# Designing a minibinder against a Dubiosella substrate-binding protein

A phenylalanine, surrounded by aliphatic side chains and a few charged ones, marks the binding site on this target, a substrate-binding domain-containing protein from uncultured Dubiosella sp. The binder is a three-helix protein of 65 residues. All structures and binding outcomes here are computed predictions, not measurements.

Target sequence: MQHDTETISVDNDNFSAAYDACKYLIEHGHKQIGYIGLDSSLAFSARRKQGYQMALLEHDLALTAGHCMEFDPTDEQKVQALHDMLTQKNRPTALLVVDDLLALAINQLCRQFGLHVPEDVSIVSFNNSVFAKLSIPSLTSVDIHARQLGIEAALQAINHLETPDLTPSKVIVPYSLVERDSVKTL

Starting binder: MSEDEEKMEKELLKLLKKLLKKLKKTKDKKERLKYRDEIFKVVAIYEYFFDEEKLVEVVKEFINN

Here is the predicted structure of the unmutated complex.
Amino acid sequence: MQHDTETISVDNDNFSAAYDACKYLIEHGHKQIGYIGLDSSLAFSARRKQGYQMALLEHDLALTAGHCMEFDPTDEQKVQALHDMLTQKNRPTALLVVDDLLALAINQLCRQFGLHVPEDVSIVSFNNSVFAKLSIPSLTSVDIHARQLGIEAALQAINHLETPDLTPSKVIVPYSLVERDSVKTL
Amino acid sequence: MSEDEEKMEKELLKLLKKLLKKLKKTKDKKERLKYRDEIFKVVAIYEYFFDEEKLVEVVKEFINN
């Protein structure tokens, strides 16, 4: 029975994954790139935002406060804020979106705004799930290798129960970017 | 496919449909985050065990509604 407060963790390198995804957009000519996340209390969302920010800084691009937001498509104020972000004079031409479900919702909202992906707004998302494959256009997405994460988390939990004296370990599962049709080269 | 695998596939698709409906209807921020997490987990489990053909049908219905 586990009595200690130490946490076993298996995760992606969320900082590096977001850094590389943002760099991909920069390499495709985008200079005004937004980040659309979930609640910042979620560690992965915060780490991905940090990677995005570092990519901009290292490529001498400005950090614009109005290009980042926490988004919920059921919140009318957030939907209006997204519309304002994407239609303002200094709008981002590309968005790094925290996951495929959110990106799917944003793509649908863009059509309602009269904007088209990738022609008006490019999108890169995370998870590389069935949602990314079936979006129209299909989404360029970071593959977080969810199957491998699940297997490794189970193995770490079993190891901890069988040998609780061991120092807790942190395992980083690799990621990869899967190119599809949601990014325009400028 | 065995009878047990067939039952598991049906239960995963049923659960996914339920979670997607809840995600569309629920306004509570914490519940939405929970459903999103569960959806990605169910999809990952399904893709590990089964071919994606029926999963694609469920997801297309969600996208188009």
């Amino acid at each position: 029975m586990q009595h200690d407060t130490e946490t076993i963790s298996v995760d992606n390198d969320n900082f590096s994954a977001a850094y590389d995804a943002c760099k991909y957009l920069i390499e495709h000519g985008h200079k005004q790139i937004g980040y659309i996340g979930l609640d910042s209390s979620l560690a992965f969302s915060a780490r991905r935002k940090q990677g995005y920010q570092m990519a901009l800084l290292e490529h001498d691009l400005a950090l614009t406060a109005g290009h980042c937001m926490e988004f919920d498509p059921t919140d009318e104020q957030k939907v209006q804020a997204l519309h304002d972000m994407l239609t303002q004079k200094n709008r981002p031409t590309a968005l790094l979106v925290v996951d495929d479900l959110l990106a799917l919702a944003i793509n649908q909202l863009c059509r309602q705004f009269g904007l088209h992906v990738p022609e008006d707004v490019s999108i890169v998302s995370f998870n590389n799930s069935v949602f990314a494959k079936l979006s129209i256009p299909s989404l360029t997405s970071v593959d977080i290798h969810a199957r491998q994460l699940g297997i490794e988390a189970a193995l770490q939990a079993i190891n901890h129960l069988e040998t609780p004296d061991l120092t807790p370990s942190k395992v980083i599962v690799p990621y990869s970017l899967v190119e599809r049709d949601s990014v325009k080269t400028l | 496919m065995s009878e047990d695998e067939e039952k598991m596939e049906k239960e995963l698709l049923k659960l996914l449909k339920k979670l997607l409906k809840k995600l569309k209807k629920t306004k509570d921020k914490k519940e939405r985050l929970k459903y999103r997490d569960e959806i990605f987990k169910v999809v990952a489990i399904y893709e590990y065990f089964f071919d994606e053909e029926k999963l694609v049908e469920v997801v297309k219905e969600f996208i188009n509604n």

Each mutant is made from the best design so far, the incumbent, and compared with it. Substitutions are always in the binder.

1. The first mutant has histidine in place of Phe49, a helix 2 residue with no lasting hold on the target. Computed binding is essentially unchanged, and the starting design stays. His49 finds no partner either, which probably explains the indifference.

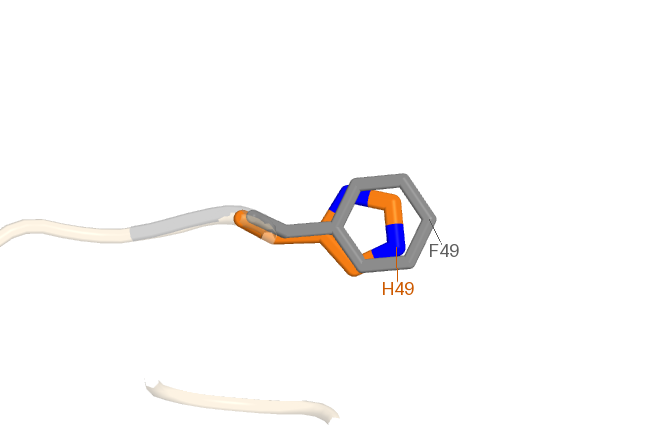
Histidine in place of Phe49, with the old side chain gray and the new one orange; target residues, blue in close-ups, are too distant to be drawn here. These views use one predicted model apiece and draw its polar contacts as dashes; the text follows the consensus of the predictions, so the two can differ.

2. Tyrosine goes in place of Leu20, methionine in place of Leu23 and asparagine in place of Leu55. On the target, Leu20 meets Phe131, Leu23 grazes Leu101 and Leu55 rests on Val130. Computed binding drops steeply, and no reliable bound arrangement emerges. Polar groups may suit this greasy patch poorly, though no single substitution can be blamed.

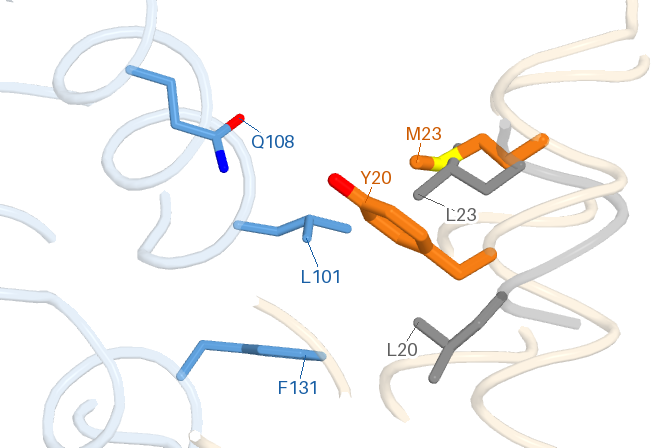
Tyrosine in place of Leu20 and methionine in place of Leu23, with target Leu101, Gln108 and Phe131.

3. This mutant carries phenylalanine in place of Leu23, at the edge of target Leu101, and methionine in place of Phe40, which lies against target Asp99, Leu101, Asn127, Ser129 and Phe131. Computed binding goes far down. Phe23 reaches Leu101, but Met40 gives up Asp99 and Ser129, and binder Leu20, Leu33 and Ile63 also lose contacts. Such scattered losses suggest that the binder sits differently.

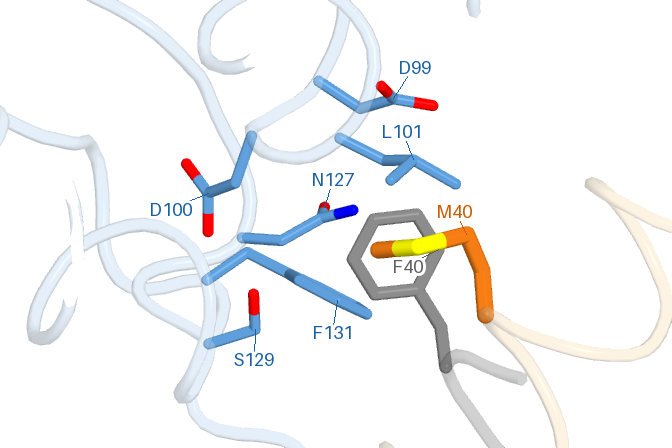
Methionine in place of Phe40, among target Asp99, Leu101, Asn127, Ser129 and Phe131.

4. Glutamine in place of Leu33 accompanies isoleucine in place of Phe62. Leu33 leans on target Leu38 and Leu42, while Phe62 covers target Leu101 and Phe131. There is a large fall in computed binding, with no dependable placement of the binder. Weakening separate hydrophobic patches at once is a plausible cause.

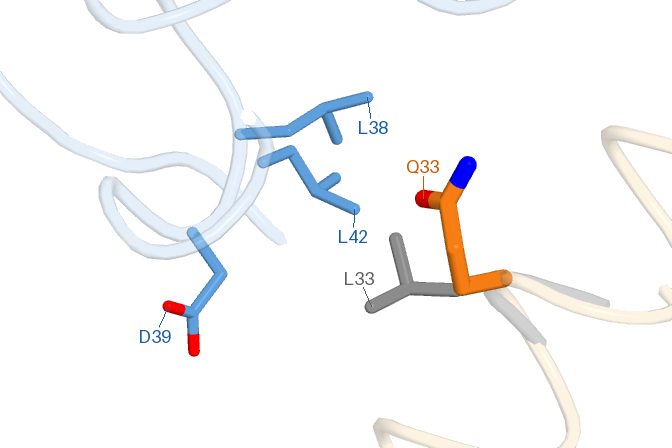
Glutamine in place of Leu33, beside target Leu38, Asp39 and Leu42.

5. Alanine stands in place of Ile63, which touches target Leu104 and Leu134 from the end of helix 3. Computed binding goes down sharply. The backbone hydrogen bond to target Gln108 survives, but the leucine contacts vanish and binder Phe62 leaves target Phe131. This lone substitution suggests that the position needs nonpolar bulk.

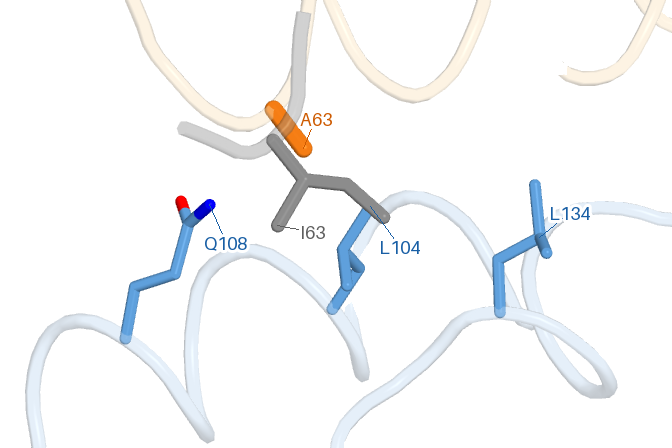
Alanine in place of Ile63, with target Leu104, Gln108 and Leu134.

6. Methionine in place of Phe40 now comes alone, removing the ring that spans from target Asp99 to Phe131. Computed binding goes down. Met40 keeps target Leu101, Asn127 and Phe131 but again loses Asp99 and Ser129, so it may offer too little to the polar side of this site. The larger fall in mutant 3 implies that Phe23 adds a cost there.

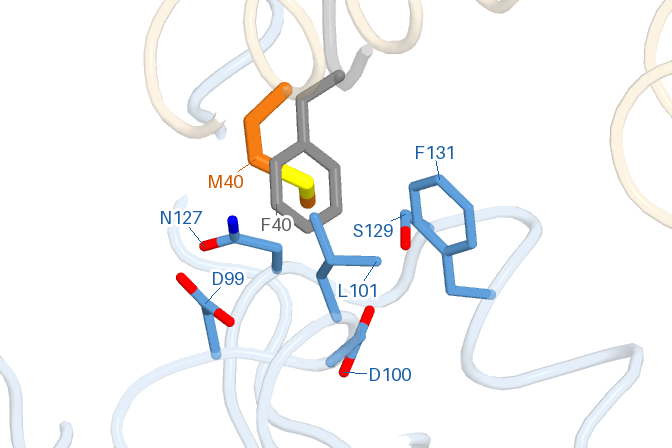
Methionine in place of Phe40, facing target Asp99, Leu101, Asn127, Ser129 and Phe131.

7. The substitutions are alanine in place of Lys29, lysine in place of Arg32 and serine in place of Glu47. Lys29 has no stable partner, Arg32 forms a salt bridge with target Asp72 and touches Thr74, and Glu47 brushes target Val130. Computed binding falls heavily. The modelled complex is too uncertain for its contacts to explain why.

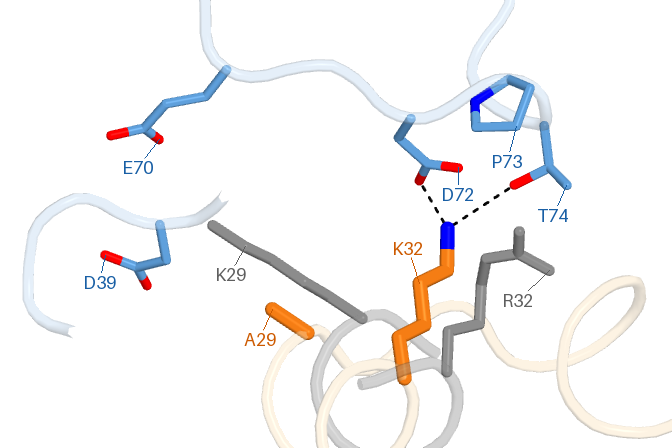
Lysine in place of Arg32 and alanine in place of Lys29, near target Asp39, Asp72 and Thr74.

8. Phenylalanine in place of Leu20 joins lysine in place of Arg32 and threonine in place of Ile63. On the target, Leu20 contacts Phe131, Arg32 contacts Asp72 and Thr74, and Ile63 contacts Leu104, Leu134 and Gln108. Computed binding ends up much lower. Phe20 keeps its partner and Lys32 keeps the salt bridge, but Thr63 loses Leu134, and binder Phe62 comes off target Leu101 and Phe131. The resemblance to mutant 5 points to the smaller residue at position 63, without isolating it.

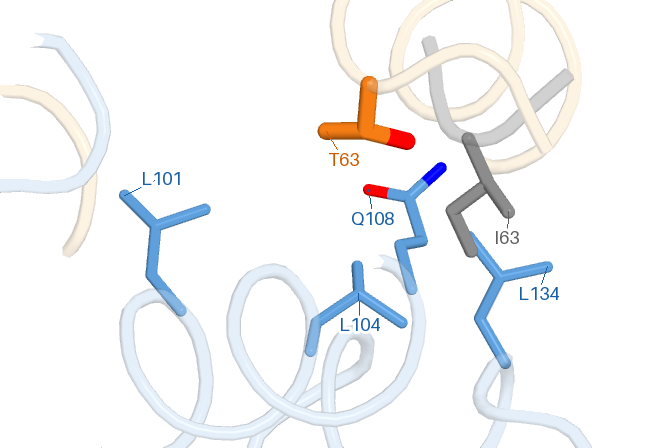
Threonine in place of Ile63, with target Leu101, Leu104, Gln108 and Leu134.

9. Histidine is tried in place of Arg36, the helix 2 residue that forms a salt bridge with target Asp99. Computed binding goes up, and this mutant becomes the incumbent. His36 hydrogen-bonds to Asp99 and lies against both it and target Leu101. A compact polar ring seems to suit an aspartate among leucines better than a long charged chain does. Elsewhere, binder Arg32 gains a hydrogen bond to target Thr74 and binder Glu47 gains one to the backbone of target Val130, although binder Tyr48 and Phe62 lose some packing.

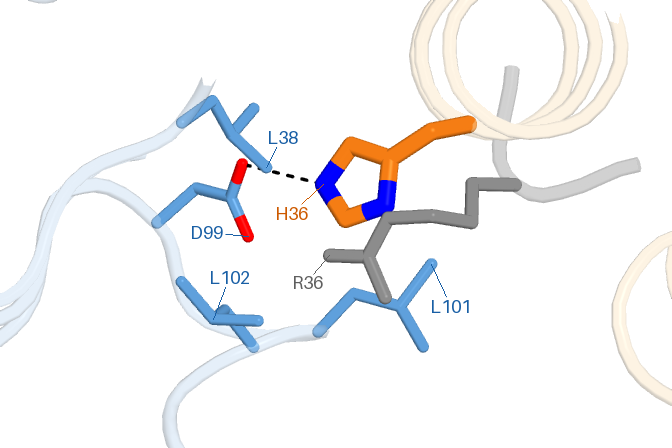
Histidine in place of Arg36, among target Leu38, Asp99, Leu101 and Leu102.

10. This mutant has glutamate in place of Asp4, which makes no regular target contact, and asparagine in place of Phe40, the ring between target Asp99 and Phe131. Computed binding rises, and both substitutions carry forward. Asn40 trades broad packing for a hydrogen bond to Asp99, while binder His36 extends to target Leu38 and Leu102. Binder Leu20, Leu23 and Lys29 lose contacts. Glu4 stays unengaged, making Asn40 the likelier contributor: its amide can donate a hydrogen bond to the carboxylate, as methionine cannot. Methionine, however, is tested only alongside Arg36.

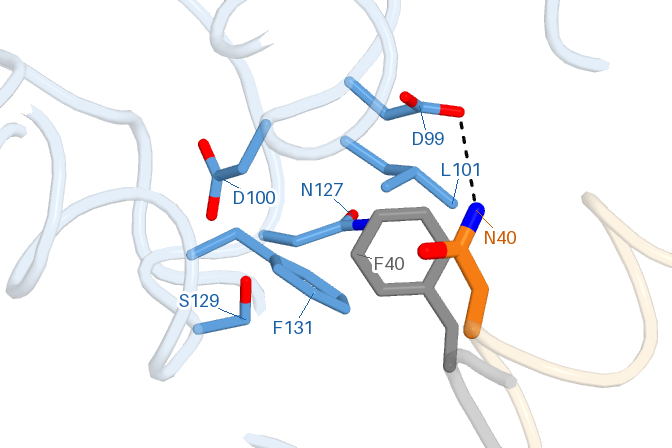
Asparagine in place of Phe40, with target Asp99, Leu101, Asn127, Ser129 and Phe131.

11. Threonine goes in place of Arg32, tyrosine in place of His36 and phenylalanine in place of Val59. Arg32 engages target Asp72 and Thr74, His36 sits at target Asp99 and its neighboring leucines, and Val59 nestles against target Val130, Phe131 and Leu134. Computed binding plunges, leaving no trustworthy complex. The larger rings may crowd snug positions, though the loss of Arg32 could also contribute.

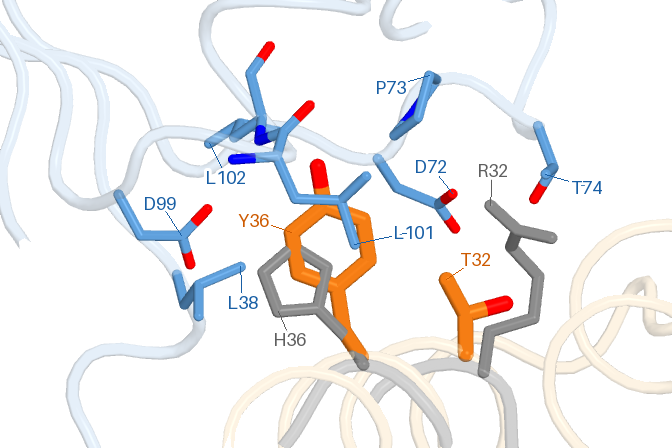
Tyrosine in place of His36 and threonine in place of Arg32, with target Leu38, Asp72, Thr74, Asp99 and Leu101.

12. Alanine appears in place of Lys10, a helix 1 residue without a persistent target partner. Computed binding holds level, and the incumbent stays. Ala10 is equally uninvolved, so the interface probably feels little of the change.

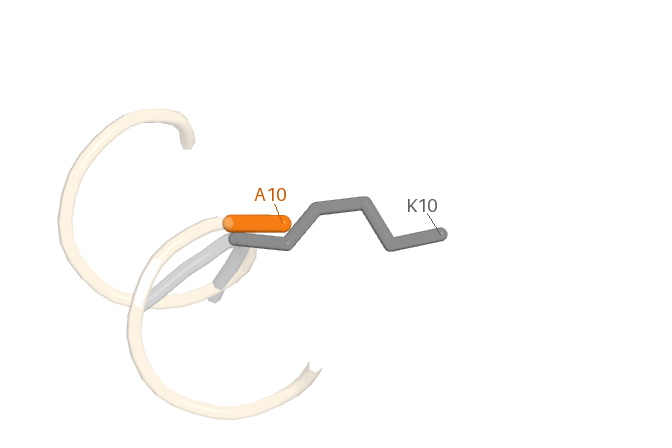
Alanine in place of Lys10, with no target residue near enough to show.

13. Here tyrosine is in place of Arg32, leucine in place of Glu47 and phenylalanine in place of Tyr48. The old residues respectively pair with target Asp72, hydrogen-bond to the backbone of target Val130 and rest on target Arg147. Computed binding hardly moves, and none is kept. Tyr32 lies against target Leu38, Pro73 and Thr74, Leu47 disengages, and Phe48 only skims Arg147. New packing, including restored contacts from binder Leu20 and Leu23, may offset the lost polar bonds.

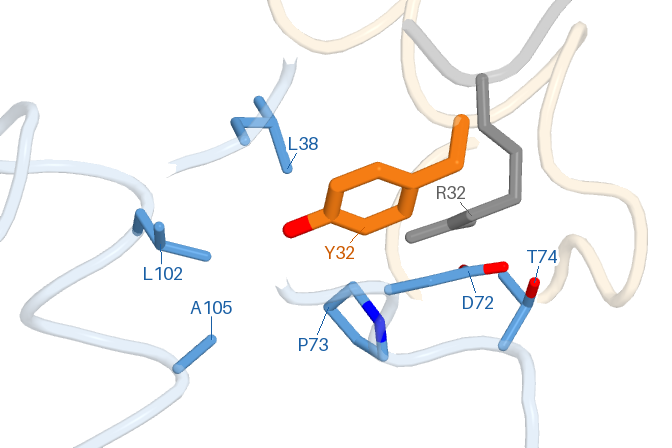
Tyrosine in place of Arg32, near target Leu38, Asp72, Pro73 and Thr74.

14. Phenylalanine in place of Tyr48, the neighbor of target Arg147, is tested alone. The mutant roughly matches the incumbent in computed binding and is set aside. Phe48 still contacts Arg147, suggesting that the hydroxyl adds little.

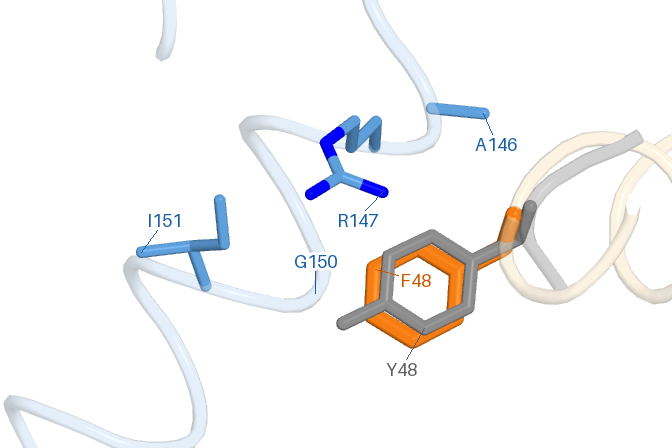
Phenylalanine in place of Tyr48, beside target Arg147 and Ile151.

15. Lysine in place of Glu4 comes with aspartate in place of Val56 and tryptophan in place of Phe62. Glu4 has no settled contact, Val56 touches target Leu134, and Phe62 touches target Leu101. Computed binding goes up, giving a new incumbent with all three. Asp56 forms a salt bridge with target Lys133, Trp62 stays on Leu101, and Lys4 just reaches target Glu162. Binder Met8, Leu20 and Leu23 also gain packing. The added charge pair is an attractive explanation, but its share cannot be separated from the others.

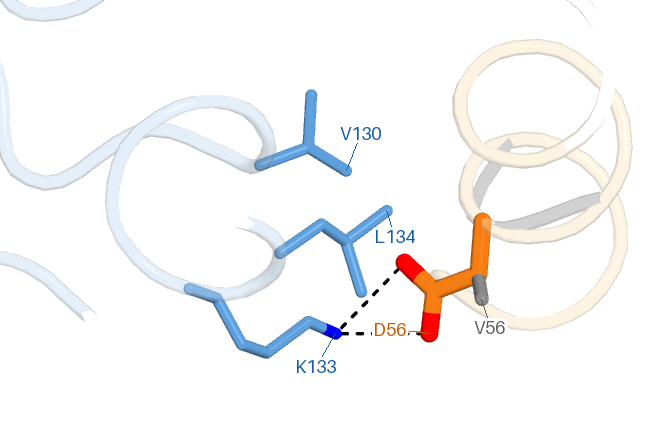
Aspartate in place of Val56, with the old binder overlaid on the new pose beside target Val130, Lys133 and Leu134.

16. Leucine in place of Val42 is paired with arginine in place of Glu47. Val42 meets target Ile158, while Glu47 now touches target Ser129, hydrogen-bonds to the Val130 backbone and forms a salt bridge with Arg147. Computed binding declines. Leu42 loses Ile158, Arg47 bonds instead to the backbone of target Asn128, and binder Met8 and Ile45 shed packing. Placing a positive charge near Arg147, loosening the hydrophobic contacts, or both could be responsible.

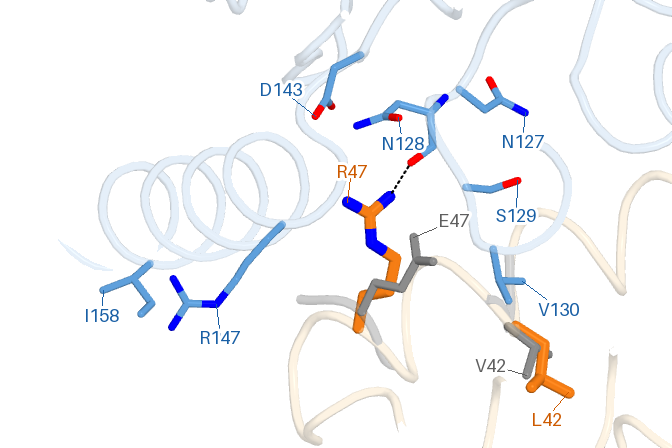
Arginine in place of Glu47 and leucine in place of Val42, with target Asn128, Ser129, Val130, Arg147 and Ile158.

17. Glutamine is put in place of Lys60, which lies along target Leu134. Computed binding stays about where it is, and the incumbent remains. Gln60 makes only glancing contact with Leu134, so this packing appears to matter little.

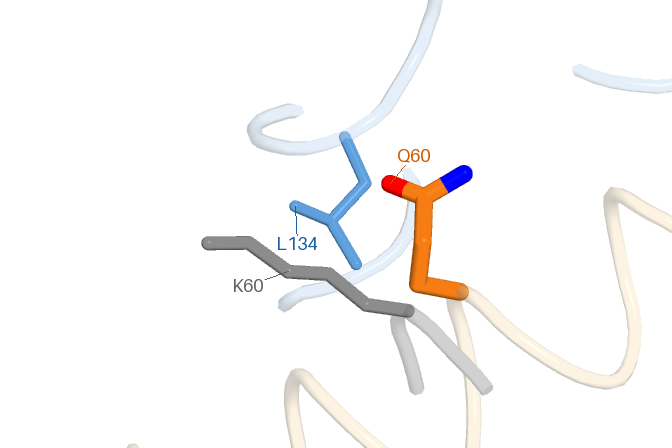
Glutamine in place of Lys60, next to target Leu134.

The best design overall is mutant 15, whose computed binding is far above that of the start. It differs from the start by carrying Lys4, His36, Asn40, Asp56 and Trp62.

Final binder: MSEKEEKMEKELLKLLKKLLKKLKKTKDKKERLKYHDEINKVVAIYEYFFDEEKLDEVVKEWINN

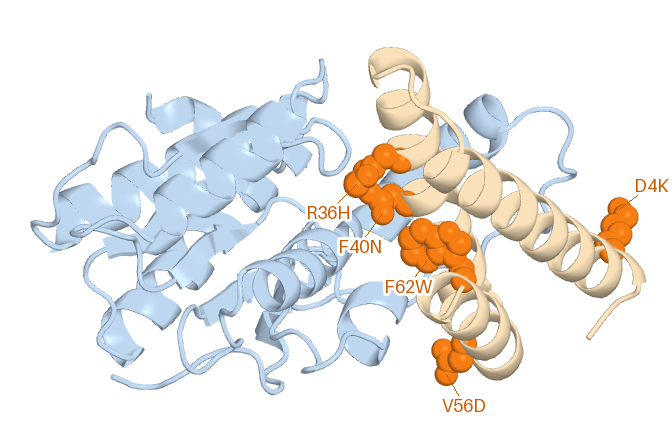
The whole final complex, with the target pale blue, the binder pale orange and side chains that differ from the start as orange spheres.

The predictions favor compact hydrogen-bonding side chains facing target Asp99, namely histidine at binder position 36 and, alongside it, asparagine at 40. Over target Leu101, Leu104, Val130, Phe131 and Leu134, they favor a hydrophobic face, supplied by binder Leu20, Leu23, Ile39, Leu55, Val59, an aromatic residue at 62 and, with the most direct evidence, Ile63. Around that face, the best design matches charges: binder Glu52 and Asp56 meet target Lys133, and binder Glu47 meets target Arg147. Binder Arg32 pairs with target Asp72, although a mutant with Tyr32 and Leu47 does about as well. The single substitutions tried at positions 10, 48, 49 and 60 make little difference.

The predictions argue against shrinking Ile63 or placing methionine at 40. Less certainly, because these substitutions come in groups, they also disfavor polar residues at 33 and 55, larger rings at 23, 36 and 59, and a positive charge at 47.